The binder covers a helical surface, with a mixture of charged and nonpolar side chains, on a WXG100 family type VII secretion target from Clostridium. The binder is a nanobody, numbered sequentially along its chain rather than by an antibody scheme. All structures and outcomes here come from computation, not measurement, and real binding may differ.

Target sequence: MWGEEGTIKFDYDSVQKAYTTMHKIYDEAAKVLEKLVQDSKNAEEKMKGQYRGAYSDKSEDIFKELKKSIENINKLSKKVEETSKDFLKQDMILADLYGKSE

Starting nanobody: QVQLVESGGGLVQAGDSLRLSCAASGRTSSLDVMAWFRQAPGKEREFVAAINTSGGSTYYADSVRGRFTISKDNAKNTVNLRMNSLKSEDTAIYYCAADLMFREDTISDPEDYFYWGQGTQVTVSS

Each mutant is compared with the parent, the best design so far, and replaces it only if it improves on it.

## Mutant 1: F114W

F114 lies in the binder's CDR3 and has no assignable contacts, because the starting design cannot be placed reliably on the target. With F114W, the binder is predicted to bind less tightly. The mutant cannot be placed either, so contacts offer no explanation.

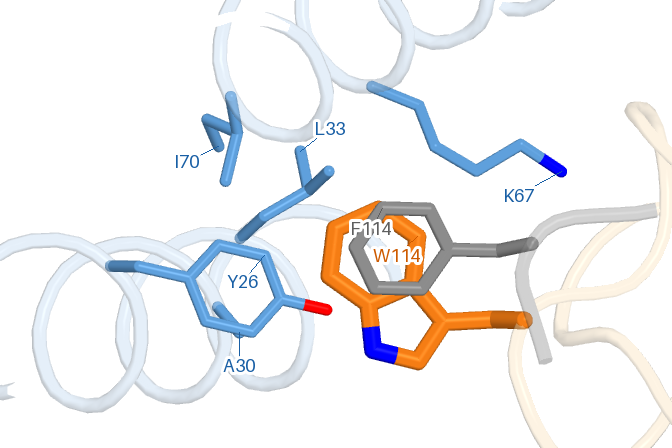
F114W beside target Y26, A30, L33, K67 and I70, with the old side chain gray, the new one orange and target residues blue. Throughout, dashed lines are the polar contacts of just the one model drawn; some don't hold up in repeat predictions, and the text doesn't count them.

## Mutant 2: G55T

G55, in CDR2, likewise has no known partner. Following G55T, the binder is expected to bind about as tightly as the parent. Its position remains uncertain, and the change is dropped.

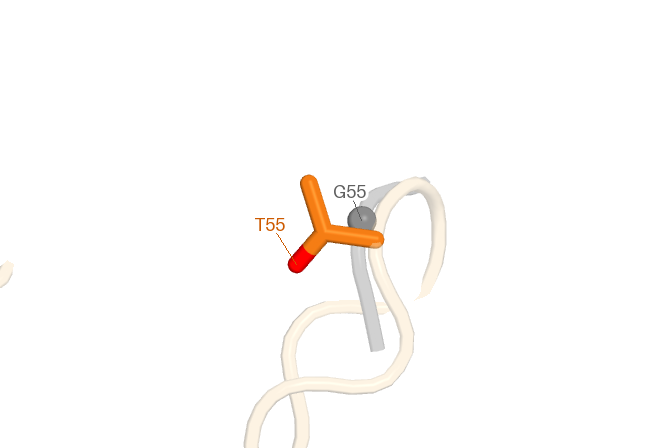
G55T, with no target residue near enough to draw.

## Mutant 3: L100W

L100 is another CDR3 residue without defined contacts. The L100W mutant is predicted to be affinity-enhancing and becomes the parent. A credible complex now emerges: W100 rests against target A30, L33, E34, V37 and K67, and its backbone hydrogen-bonds to K41. The broad indole ring probably anchors the loop on this partly nonpolar patch.

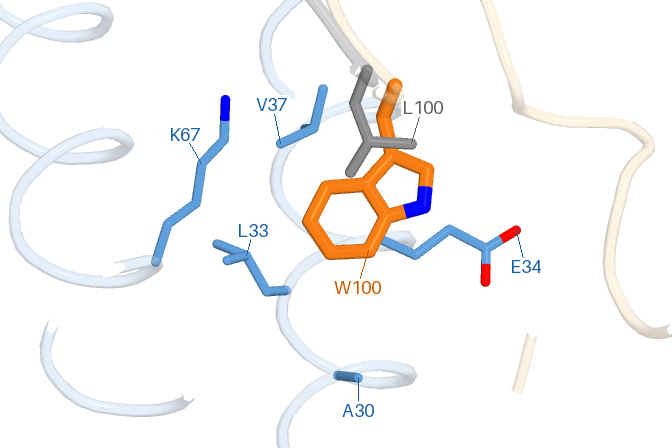
L100W with target A30, L33, E34, V37 and K67.

## Mutant 4: S30N

Binder S30, in CDR1, touches and hydrogen-bonds to target E34. With S30N, the modelled binder holds the target more tightly, and the change is kept. N30 preserves the bond and also reaches Q38, suggesting that a slightly longer polar group fits well. Elsewhere, binder Q1 meets target A30, and binder T106 hydrogen-bonds to E60.

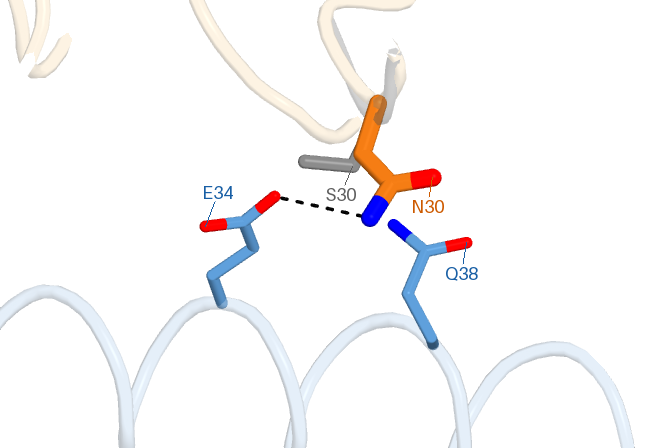
S30N with target E34 and Q38.

## Mutant 5: N30Y

Binder N30 lies against target E34 and Q38, hydrogen-bonding to E34. Following N30Y, the binder is expected to bind far less tightly. It no longer has a dependable placement, perhaps because the bulky ring cannot fit where serine and asparagine do.

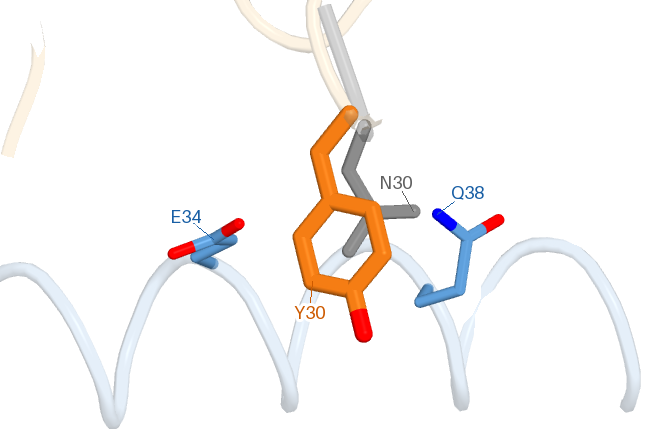
N30Y with target E34 and Q38.

## Mutant 6: W100L

In the parent, W100 contacts target L33, E34 and V37, with its backbone bonded to K41. The W100L reversion is predicted to be strongly affinity-reducing. The complex becomes uncertain again, even with N30 present. Leucine is also hydrophobic, so tryptophan's size and flat shape seem to matter.

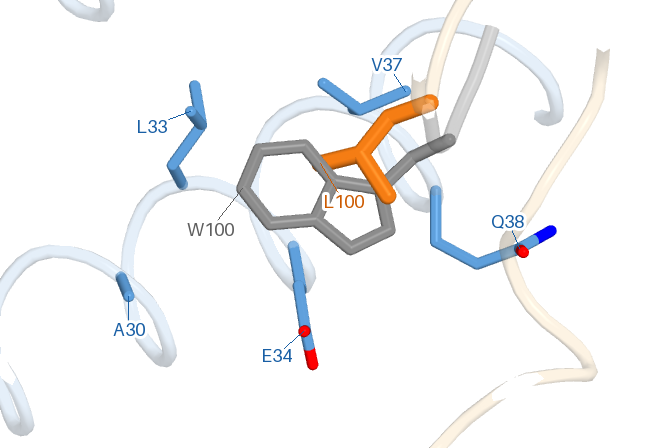
W100L with target A30, L33, E34, V37 and Q38.

## Mutant 7: D32G

D32, in CDR1, forms a salt bridge with target K41. With D32G, computed binding is much weaker, and no reliable arrangement is found. Glycine removes the charge pair and may also loosen the loop; this mutant cannot separate those effects.

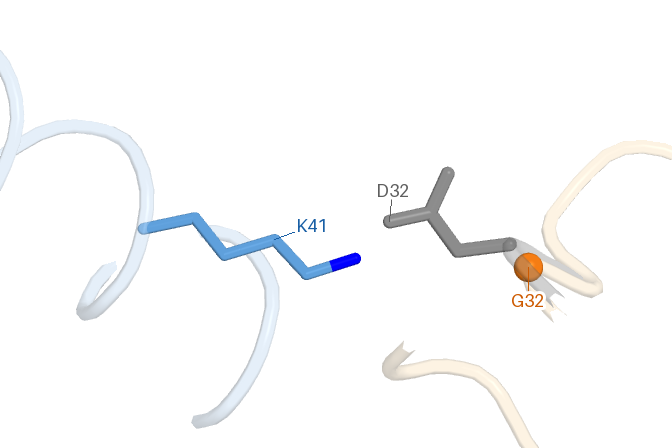
D32G with target K41.

## Mutant 8: D112W

D112, in CDR3, forms a salt bridge with target K64 and a backbone hydrogen bond with K67, but sits near the like-charged E60. Following D112W, the binder is expected to bind more tightly, making this the parent. W112 keeps the backbone bond and lies across E60, F63 and K64. Added packing and relief of repulsion apparently outweigh losing both the salt bridge and binder T106's hydrogen bond to E60.

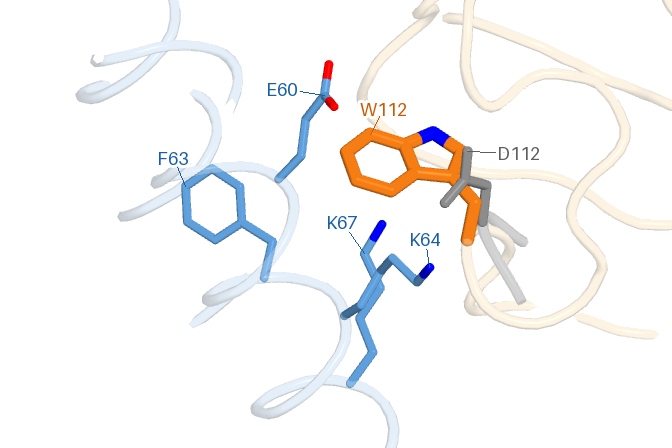
D112W with target E60, F63, K64 and K67.

## Mutant 9: D109R

D109, also in CDR3, makes a salt bridge with target K64. The D109R mutant is predicted to be strongly affinity-reducing. It cannot be positioned with confidence, plausibly because a positive side chain now faces the positive lysine.

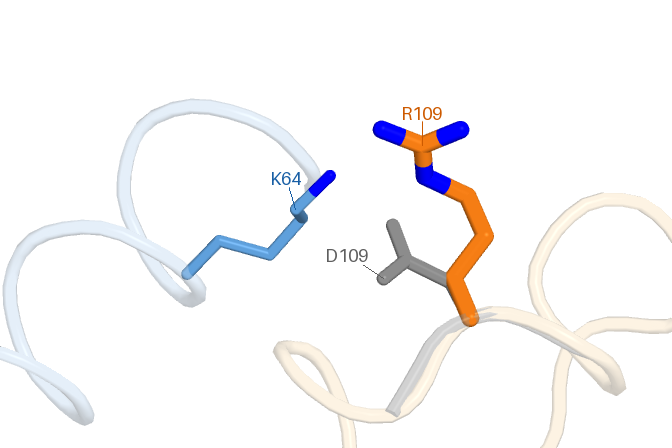
D109R laid onto the parent's pose, with target K64.

## Mutant 10: M101Q

M101, in CDR3, touches target V37, K41 and F63. With M101Q, the binder is predicted to bind more tightly, and the change is carried forward. Q101 still touches V37 and K41 but leaves F63, while binder R103 loses a salt bridge to E44. These losses do not explain the gain, though a polar amide may suit the charged surroundings.

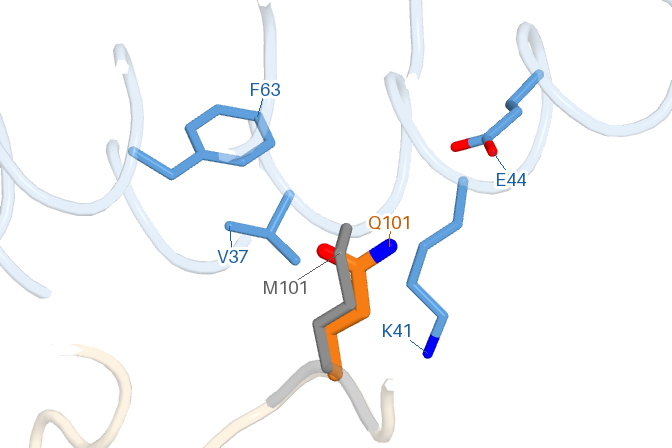
M101Q with target V37, K41, E44 and F63.

## Mutant 11: D105N

D105, in CDR3, sits close to the like charges of target D57 and E60. Following D105N, the binder is expected to bind about as tightly as the parent, which stays. N105 hydrogen-bonds to E60 and binder R103 regains its bridge to E44, but binder W112 loses touch with F63. The gains and the loss may cancel.

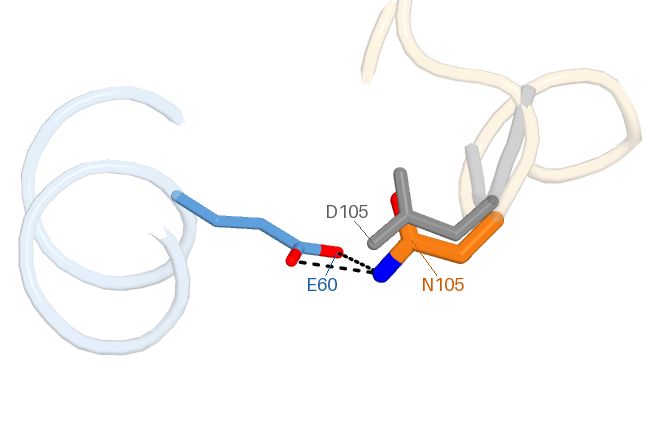
D105N with target E60.

## Mutant 12: F114M

Binder F114 now sits against target Y26, A30, K67 and I70. The F114M mutant is predicted to be affinity-reducing. M114 retains only Y26 and K67, although binder W100 picks up A30. Phenylalanine may fill this site better than flexible methionine or larger tryptophan, though the latter was tried before the complex was well defined.

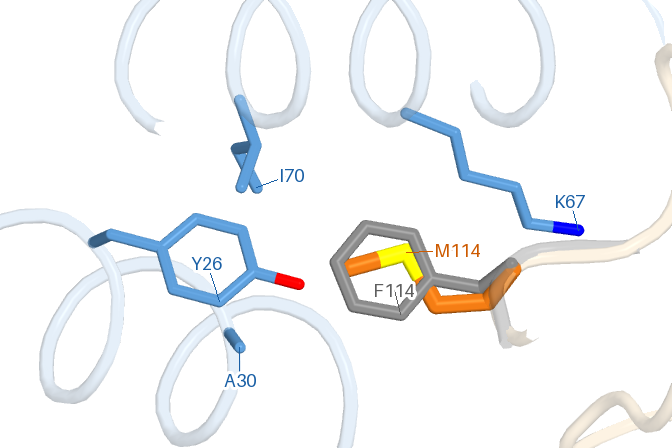
F114M with target Y26, A30, K67 and I70.

## Mutant 13: N30R

Binder N30 still hydrogen-bonds to target E34 and touches Q38. With N30R, modelled binding is weaker. R30 forms a salt bridge with E34 but misses Q38, and binder W100 and Q101 lose their contacts with K41. As with tyrosine, a large side chain seems to disturb the fit, even with a complementary charge.

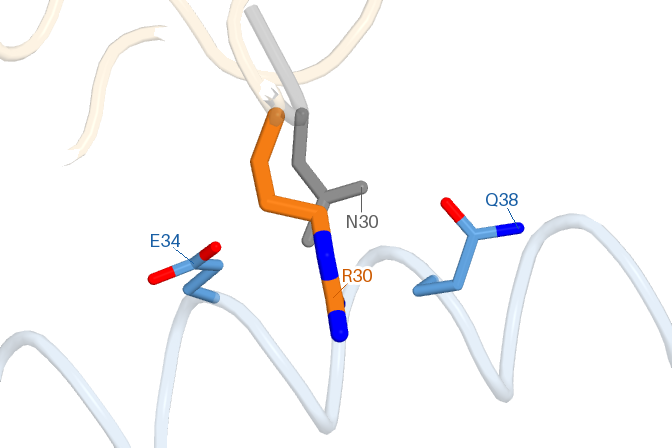
N30R with target E34 and Q38.

## Mutant 14: R103N

R103, in CDR3, hydrogen-bonds to the side chain and backbone of target S56 and lies against E60, forming a salt bridge. Following R103N, the binder is expected to bind far less tightly. It shifts on the target: N103 hydrogen-bonds to Y26 and E71, while binder Q101 leaves K41 and W112 leaves F63. Arginine's reach and charge probably hold the loop in register.

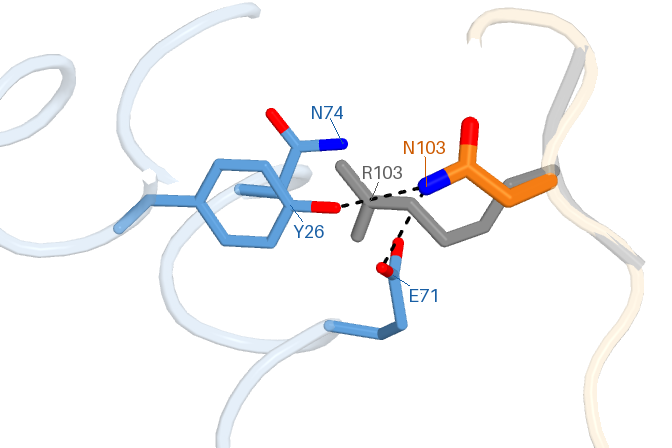
R103N with target Y26, E71 and N74, the parent binder laid onto the new pose.

## Mutant 15: W112E

Binder W112 covers target E60, F63 and K64, with its backbone bonded to K67. The W112E mutant is predicted to be affinity-reducing. E112 keeps that bond and pairs with K64, and binder E111 also touches K64. However, E112 puts negative charge against E60 and misses F63. Binder R103 loses its bridge to E60, T106 leaves E60, and Q101 leaves K41. Like aspartate, glutamate seems a poorer match than an uncharged ring.

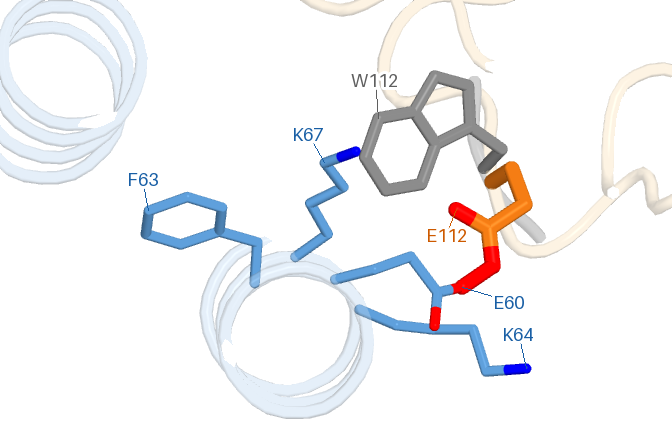
W112E with target E60, F63, K64 and K67.

## Mutant 16: T106G

T106, in CDR3, leans against target E60. With T106G, predicted binding is much weaker. G106 makes no lasting contact, binder R103 loses its bond to the S56 backbone, and W112 leaves F63. These wider losses suggest that threonine helps shape the loop.

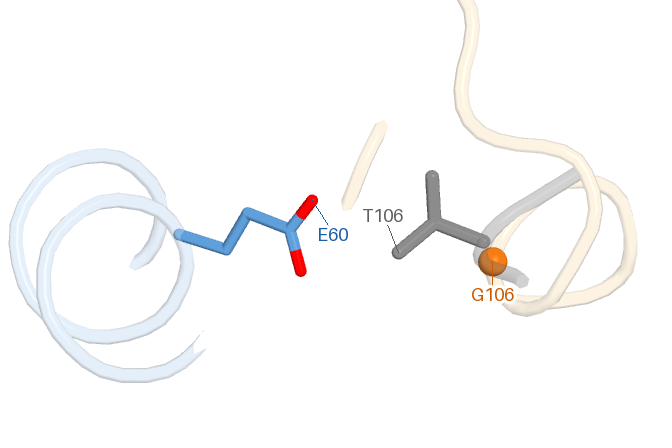
T106G with target E60.

## The resulting design

The best design is mutant 10, which carries S30N+L100W+M101Q+D112W. It is predicted to bind far better than the start, with a confidently modelled interface.

Final nanobody: QVQLVESGGGLVQAGDSLRLSCAASGRTSNLDVMAWFRQAPGKEREFVAAINTSGGSTYYADSVRGRFTISKDNAKNTVNLRMNSLKSEDTAIYYCAADWQFREDTISDPEWYFYWGQGTQVTVSS

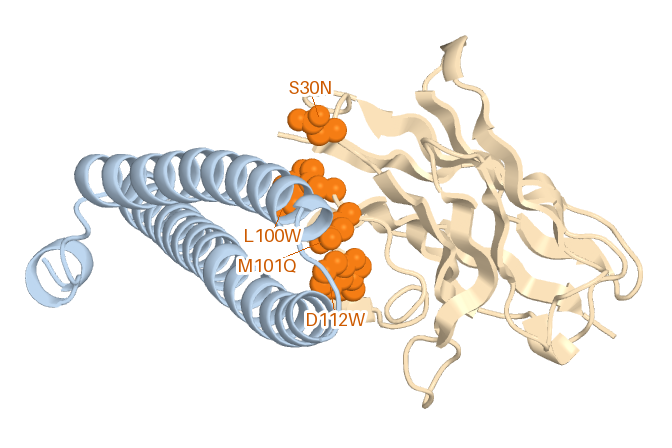
The whole final complex, with the target pale blue, the binder pale orange and the side chains that differ from the start as orange spheres.

## What this target wants

The predictions favor aromatic side chains in CDR3: W100 over target L33, E34 and V37, W112 over E60, F63 and K64, and F114 against Y26, A30, K67 and I70. Around these, they favor complementary charges, with binder D32 facing K41, D109 facing K64, and R103 reaching E60 and S56. Binder R27 and D99 also pair with target E34 and K67, but neither was varied. Elsewhere on the binder, a compact polar residue suits position 30, glutamine suits 101, and threonine is worth keeping at 106.

The predictions disfavor large side chains at binder position 30, glycine at 32 or 106, leucine at 100, asparagine at 103, positive charge at 109, acids at 112, and methionine or, less certainly, tryptophan at 114. As N30R and W112E show, a new salt bridge need not help when neighboring contacts are lost.